User: The target is head completion nuclease: MSKYAQGKFQLQNPQKYVGNKTPTYRSSWEYVFMQFCDNNPNILQWASEAVHINYKNPLTGKNTIYVPDFLLTYQDAHGKPHAEVVEVKPKKETTLEGAKNVRDQAAAILNMAKWEAARIWCKAHGMTFRIVTEDMIFHQGRK

The starting nanobody, numbered sequentially, is: EVQLVESGGGLVQAGGSLRLSCVASGINVSRALLAWYRQPPGNERDWVATIWGRFTFYADSVKGRFTVSRDNAKNTLYLQMNSLEPEDTATYYCWDLLNDIWGQGTLVTVSS

In silico complex, binder last:
Amino acid sequence: MSKYAQGKFQLQNPQKYVGNKTPTYRSSWEYVFMQFCDNNPNILQWASEAVHINYKNPLTGKNTIYVPDFLLTYQDAHGKPHAEVVEVKPKKETTLEGAKNVRDQAAAILNMAKWEAARIWCKAHGMTFRIVTEDMIFHQGRK
Amino acid sequence: EVQLVESGGGLVQAGGSLRLSCVASGINVSRALLAWYRQPPGNERDWVATIWGRFTFYADSVKGRFTVSRDNAKNTLYLQMNSLEPEDTATYYCWDLLNDIWGQGTLVTVSS
């Protein structure tokens, strides 16, 4: 039998999960973020891969779909509610500094287009788009 | 199958009030991520308000005048519109974010 770096997430608090699809993680970072959403009492509702955002692929010129990792609502320390679309991404994939070859450069360009489209989409829907990296997940313990 | 049916639109004088309804089937309104949008004549569809669990969110242009709510027993989403202005004239739609399903819309006309 072979092991894969993905699996179905087992919800401990299914009443908080509002997605139409069983949450499936494809990395340890997605798994940790799902645990955060499921267990943190300030995260009131969340969904995995629920939002479909149209954008133009800058490498091919064709219109296509971006599906961010998460959609969630939470209260901040002052009790103010927030609605966010979240992409969990390795820090090296968020900057050109991390792009050492043509394939990594192409991925960075594609991500920039996807994330700009996501910021526009979120603004038009009264939401905020966030990119969450390993530093934000592990160092601050907030997200 | 998910269906959303808006109603309650009509002609109202400026300064008046109107309550729109969106009856849902195929989903549970209490768990859904639902929103109101509006499309003014000849314009793009604009976000108006969203309800998520116990939270509500509003576009700046409607804050303090519009209230979104739901009745779980009737599986219905509402939009209470007060202090209406001619600029609120539009076809109003409800939207289910998770299923990406729109209703057919209900027309609101605000006369001066």

Advisor: The structures and binding effects here are model predictions, so experiments might show something different.

User: What happens with R31N and L33V in CDR1, W52R in CDR2 and W95V in CDR3?

Advisor: This mutant is predicted to impair binding severely, so the starting design remains the reference. It cannot be placed reliably on the target. Originally, binder Trp52 rests against target Leu71, Leu72, Thr73, Ala83 and Met127, and binder Trp95 against target Trp121 and His125. Removing both rings plausibly sacrifices much hydrophobic packing, though no substitution is isolated.

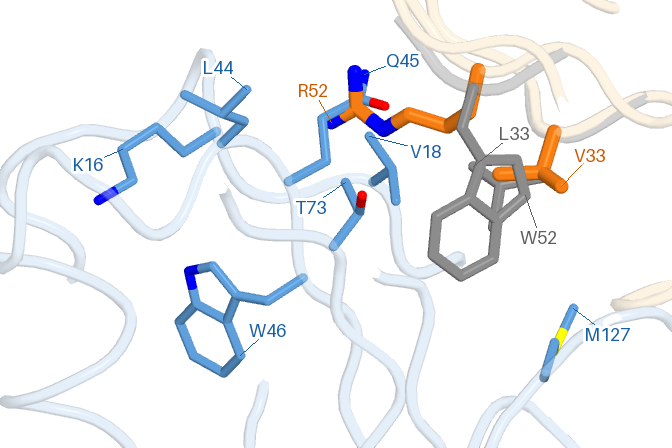
W52R and L33V, overlaid on the earlier pose near target Val18, Gln45 and Thr73, with old side chains gray, new ones orange and target residues blue. Each close-up shows one of several predicted models, with close polar atoms joined by dashes; the discussion ignores those that don't recur across predictions.

User: How about R54E and F57L in CDR2, with L97Y and L98F in CDR3?

Advisor: The mutant is far inferior by the score and has no dependable pose. In the reference, binder Arg54 hydrogen-bonds to target Gln75, and binder Phe57 lies along target Pro81, His82 and Ala83. The reversed charge, lost ring or bulkier CDR3 could each contribute.

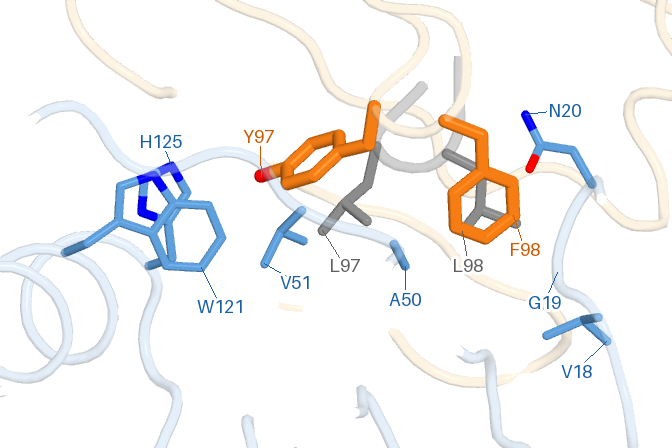
L98F and L97Y beside target Val18, Asn20, Val51 and Trp121.

User: And T50V, R54Y, F55Y and F57Y, all in CDR2?

Advisor: Together they are expected to reduce affinity. Binder Phe55 and Phe57 both contact target Pro81 in the reference, and added hydroxyls may suit that nonpolar surface poorly. The mutant's placement is too uncertain to confirm this.

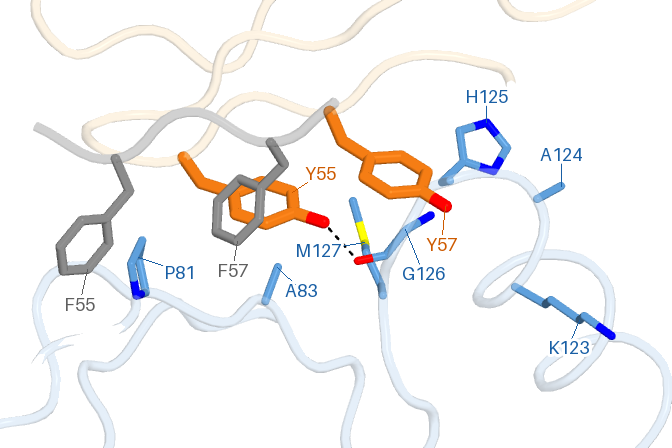
F55Y and F57Y with target Pro81, Ala83 and His125.

User: What does F55L do alone?

Advisor: It is predicted to improve binding, and this mutant becomes the reference. Binder Phe55 contacts target Leu44, Thr73, Gln75 and Pro81, whereas leucine keeps only Leu44 and Pro81. A smaller aliphatic side chain may fit those two nonpolar residues more comfortably, despite touching less surface.

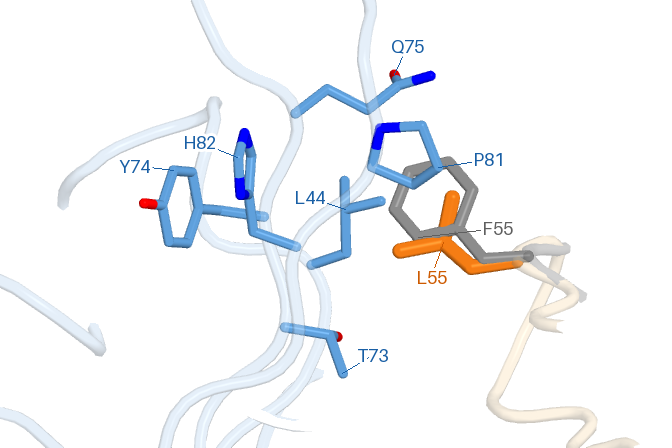
F55L among target Leu44, Thr73, Gln75 and Pro81.

User: What about W95D with L97Y in CDR3?

Advisor: The modelled interaction gets much weaker, and no trustworthy pose emerges. Aspartate replaces the binder ring that meets target Trp121 and His125 with a small charged group, which is probably costly to bury. Tyrosine may also crowd the spot where binder Leu97 grazes target Val51 and Leu71.

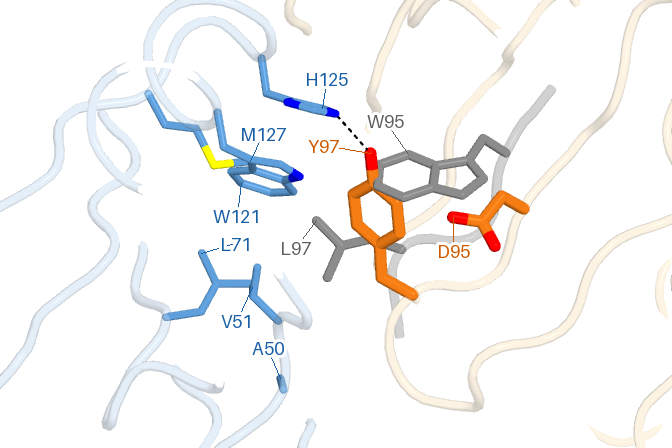
L97Y and W95D near target Val51, Leu71, Trp121 and His125.

User: How do R31Y and L33V in CDR1 fare?

Advisor: Predicted binding is essentially unchanged, and the reference stays. Binder Arg31's hydrogen bond to the backbone of target Tyr17 gives way to a faint tyrosine contact with target Val18. Shortening binder Leu33 removes its packing against that same valine. These contacts seem dispensable here, unless the substitutions offset each other.

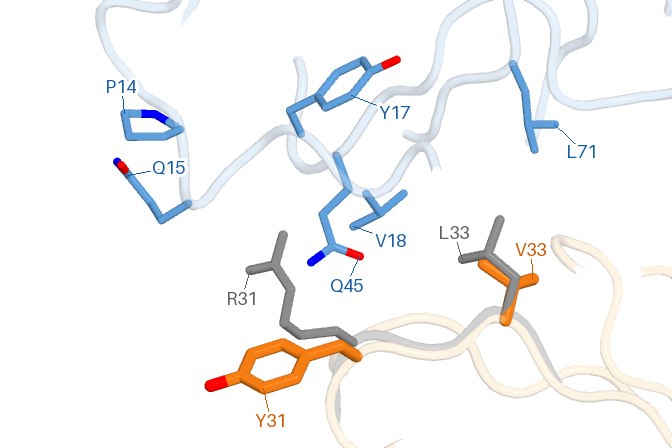
R31Y and L33V beside target Tyr17 and Val18.

User: What if R31N and L33W come with T56L and L98F?

Advisor: Affinity is expected to drop sharply. Binder Leu33 and Leu98 both lean on target Val18 in the reference, so two larger rings might compete for space. Without a reliable pose, that cannot be separated from the other substitutions' effects.

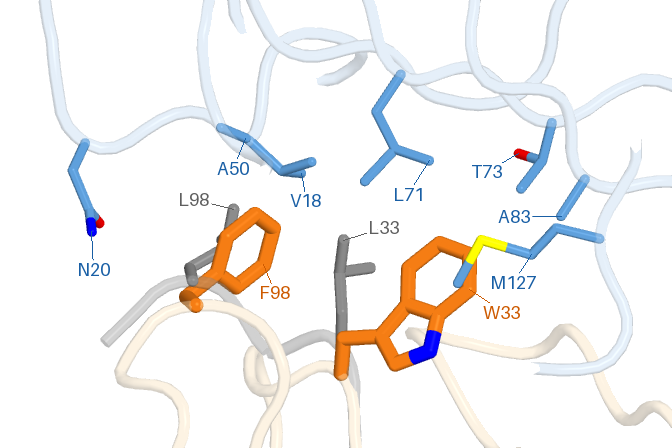
L33W and L98F around target Val18, Asn20 and Leu71.

User: What comes of W52H and F57Y in CDR2?

Advisor: This pair is inferior by the score. Binder Trp52 spans target Leu71, Thr73, Ala83 and Met127, but the smaller, more polar histidine retains only Thr73. Binder Tyr57 keeps target Ala83 while losing Pro81 and His82. Thinner coverage of this largely hydrophobic patch is the likely cause.

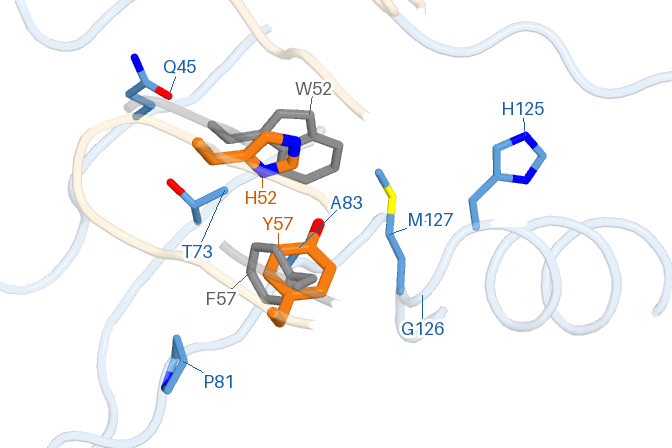
W52H and F57Y with target Thr73, Pro81, Ala83 and Met127.

User: And R31G with L33F in CDR1?

Advisor: They are predicted to impair binding greatly, leaving the pose unresolved. Glycine removes the binder side chain that reaches the backbone of target Tyr17 and may loosen the loop, while phenylalanine may be too bulky beside target Val18.

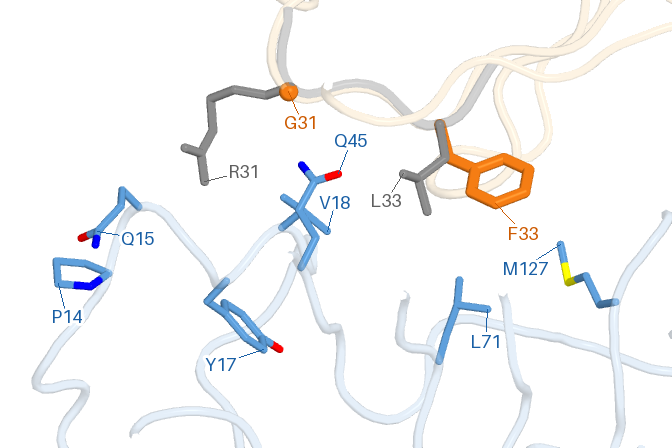
L33F and R31G near target Tyr17, Val18 and Leu71.

User: How does the combination of V29F, L33V, G53Q and L98M compare?

Advisor: The modelled interaction gets stronger, and all four enter the reference. In CDR3, Met98 keeps leucine's packing with target Val18 and its backbone hydrogen bond to target Asn20, while also reaching target Ala47 and Ala50. Binder Gln53 preserves a backbone hydrogen bond to target Gln45, binder Val33 only brushes target Val18, and binder position 29 still makes no lasting contact.

Elsewhere, binder Arg31 gains a hydrogen bond to the backbone of target Pro14, and binder Phe57 meets target Thr73. Methionine's flexible, nonpolar reach is a plausible explanation, but the credit belongs to the group.

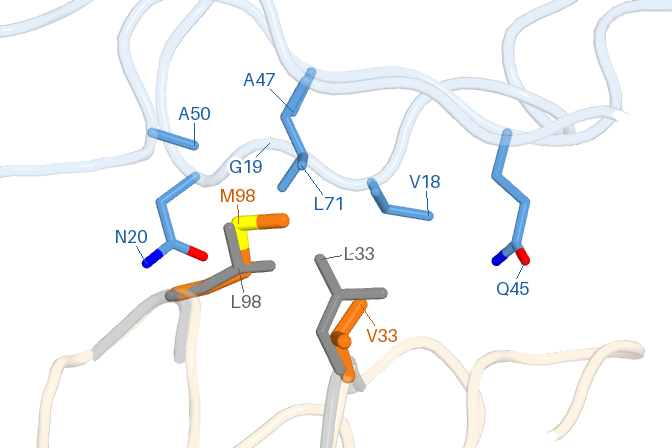
L98M and L33V among target Val18, Asn20, Ala47 and Ala50.

User: What about R31Y, W52Y, L97V and N99I?

Advisor: By the score this mutant is far inferior, with no credible placement. It removes the side chains through which binder Arg31 and Asn99 hydrogen-bond to the target. It also shrinks binder Trp52 and Leu97, both partners of target Leu71, so several losses may add up.

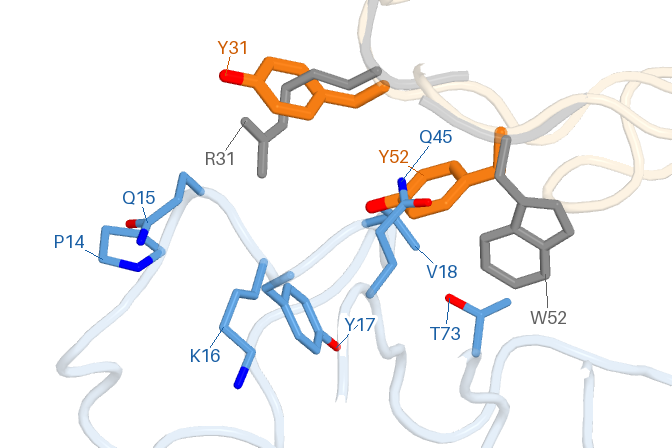
W52Y and R31Y, overlaid on the earlier pose near target Pro14, Tyr17, Gln45 and Thr73.

User: And N28T and V33N in CDR1, with Q53G and L55Y in CDR2?

Advisor: These are expected to reduce affinity substantially. Asparagine would bring a polar group near target Val18, and tyrosine would restore a ring where binder Leu55 meets target Leu44, Thr73 and Pro81. Either might fit poorly, but the new contacts cannot be established.

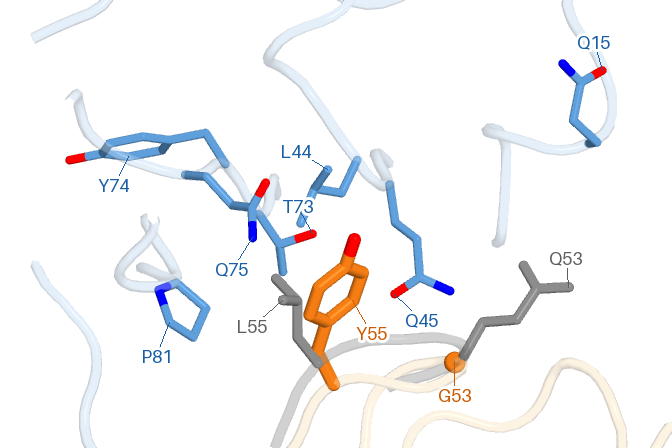
L55Y and Q53G beside target Leu44, Gln45, Thr73 and Pro81.

User: What does L97F in CDR3 do by itself?

Advisor: It is predicted to impair binding. Binder Leu97 contacts target Leu71, and phenylalanine adds target Val51, Trp121 and Met127, while binder Trp52 gains target Ala83 and Met127. However, binder Leu55 and Phe57 lose target Thr73, and binder Trp95 loses target Trp121. The ring seems to make room at the expense of other packing.

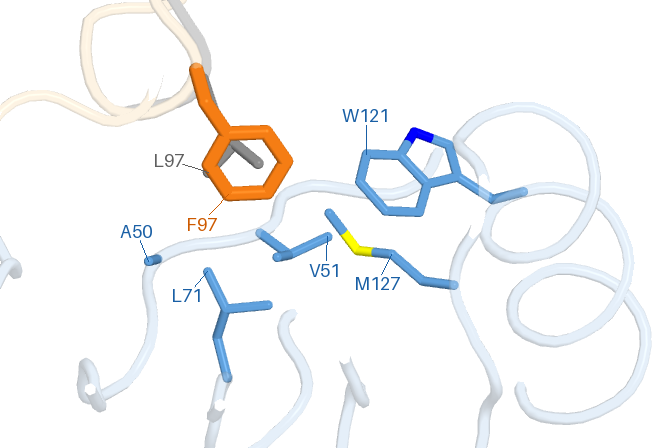
L97F among target Val51, Leu71, Trp121 and Met127.

User: And N99H, in the same loop?

Advisor: The modelled interaction gets weaker. Binder Asn99 hydrogen-bonds to target Asn20, whereas histidine only skims it. The ring probably cannot reproduce the amide's bonding geometry.

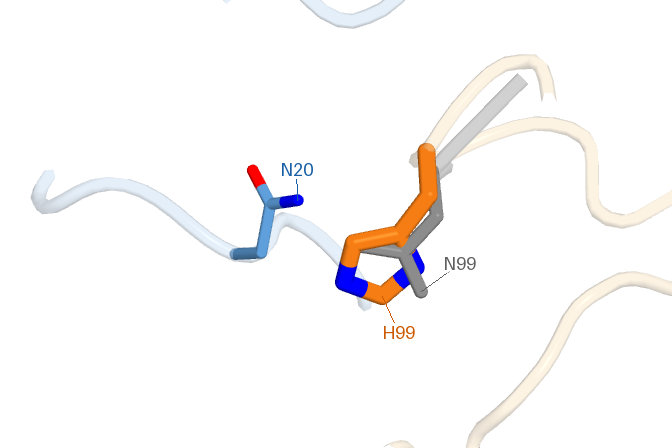
N99H next to target Asn20.

User: How does L55W in CDR2 fare?

Advisor: It is far inferior by the score, and the pose becomes unreliable. Tryptophan is probably too large for leucine's place against target Leu44, Thr73 and Pro81, consistent with leucine also outperforming phenylalanine there.

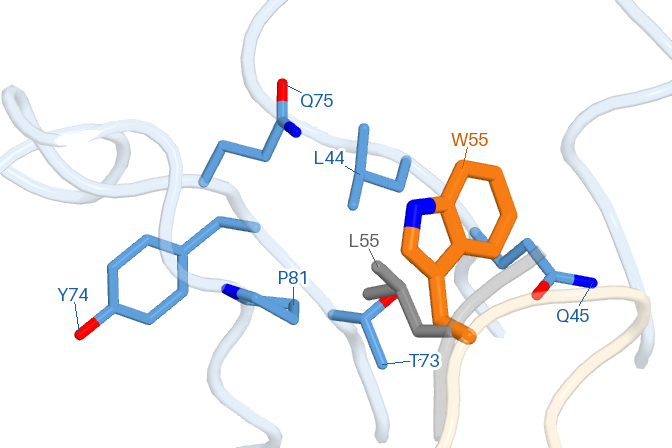
L55W with target Leu44, Thr73 and Pro81.

User: What happens when L97M and N99H are combined?

Advisor: The pair is expected to enhance affinity, and both join the reference. Binder Met97 shifts its packing from target Leu71 to Val51, while binder His99 again lacks the hydrogen bond to target Asn20. Binder Val33 settles against target Val18, and binder Trp52 gains target Ala83 and Met127.

Since N99H alone is unfavorable, the gain points to L97M, at least in this pairing. A flexible chain may fill this space without the disruption a rigid ring causes.

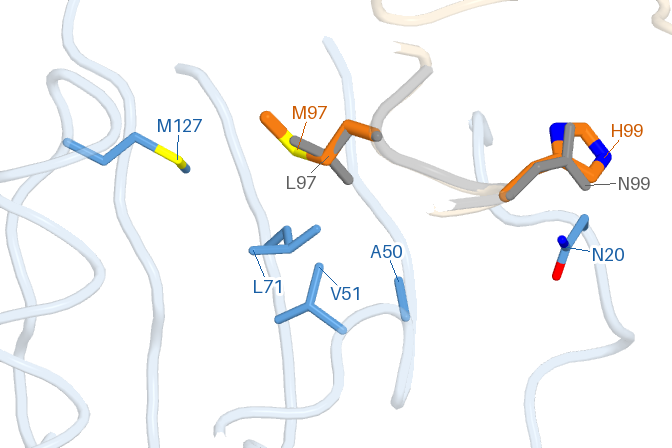
L97M and N99H near target Asn20, Val51 and Leu71.

User: What about F29V, W52F, Q53G and M98F?

Advisor: This mutant is predicted to impair binding markedly. Binder Phe52 keeps target Gln45, Leu71 and Thr73 but loses Val18, Ala83 and Met127. Binder Gly53 loses the hydrogen bond to target Gln45. Binder Phe98 still packs, but without the backbone hydrogen bond to target Asn20, and binder position 29 remains without steady contact. New packing by binder Trp47 and Met97 apparently cannot compensate.

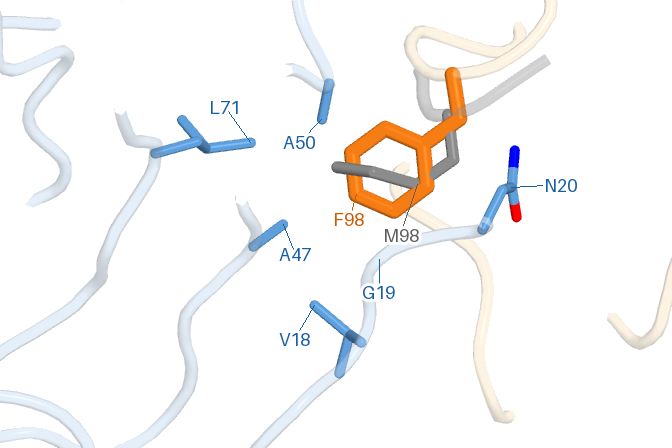
M98F among target Val18, Asn20, Ala47, Ala50 and Leu71.

User: And R31N alone, in CDR1?

Advisor: It is expected to reduce affinity, so the reference stays. Binder Arg31 now only grazes target Pro14, Tyr17 and Val18, and asparagine still grazes the latter two. Binder Trp52 loses target Met127, while binder Gln53 gains contact with target Gln45. These shifts do not clearly explain the result.

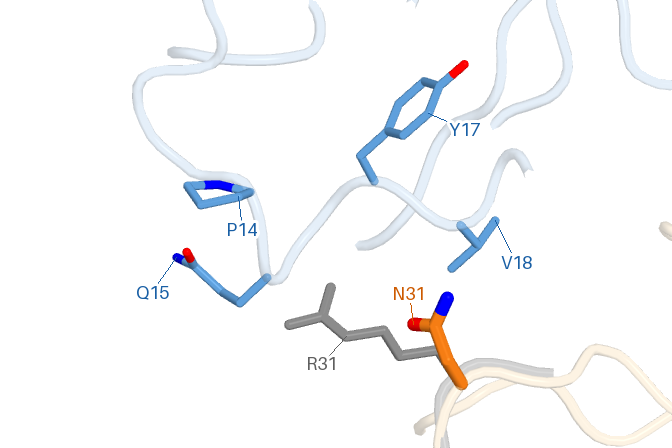
R31N beside target Pro14, Tyr17 and Val18.

User: Which design is best overall?

Advisor: The one carrying V29F, L33V, G53Q, F55L, L97M, L98M and N99H is far superior to the start by the score, with a confidently predicted interface: EVQLVESGGGLVQAGGSLRLSCVASGINFSRAVLAWYRQPPGNERDWVATIWQRLTFYADSVKGRFTVSRDNAKNTLYLQMNSLEPEDTATYYCWDMMHDIWGQGTLVTVSS

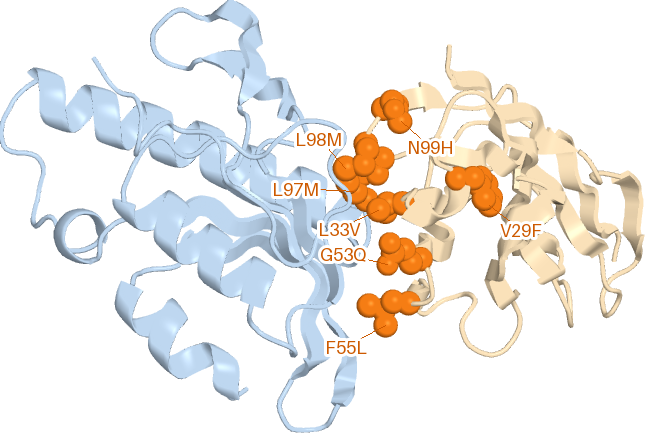
The final complex, with the target pale blue, the binder pale orange and side chains that differ from the start as orange spheres.

User: What does this target want from a binder?

Advisor: The predictions favor a mostly hydrophobic surface with carefully sized side chains. In CDR2, they favor Trp52 across target Leu71, Thr73, Ala83 and Met127, Phe57 along target Pro81 to Ala83, and a compact Leu55 against target Leu44. Binder Gln53 supplies a hydrogen bond to target Gln45. Binder Trp95 and framework Tyr37 and Trp47 surround target His125, though their individual contributions are untested.

In CDR3, flexible methionines are favored at 97, against target Val51, and at 98, against target Val18, Ala47 and Ala50 with a backbone hydrogen bond to Asn20. A modest aliphatic residue suits binder position 33, and arginine is preferred to asparagine at 31. Binder His99 is carried along, but the isolated comparison favors asparagine.

The predictions argue against aromatic rings at binder positions 55 and 97. Less directly, from combined substitutions, they also discourage rings at 33 and 98 and replacing Trp52 or Trp95.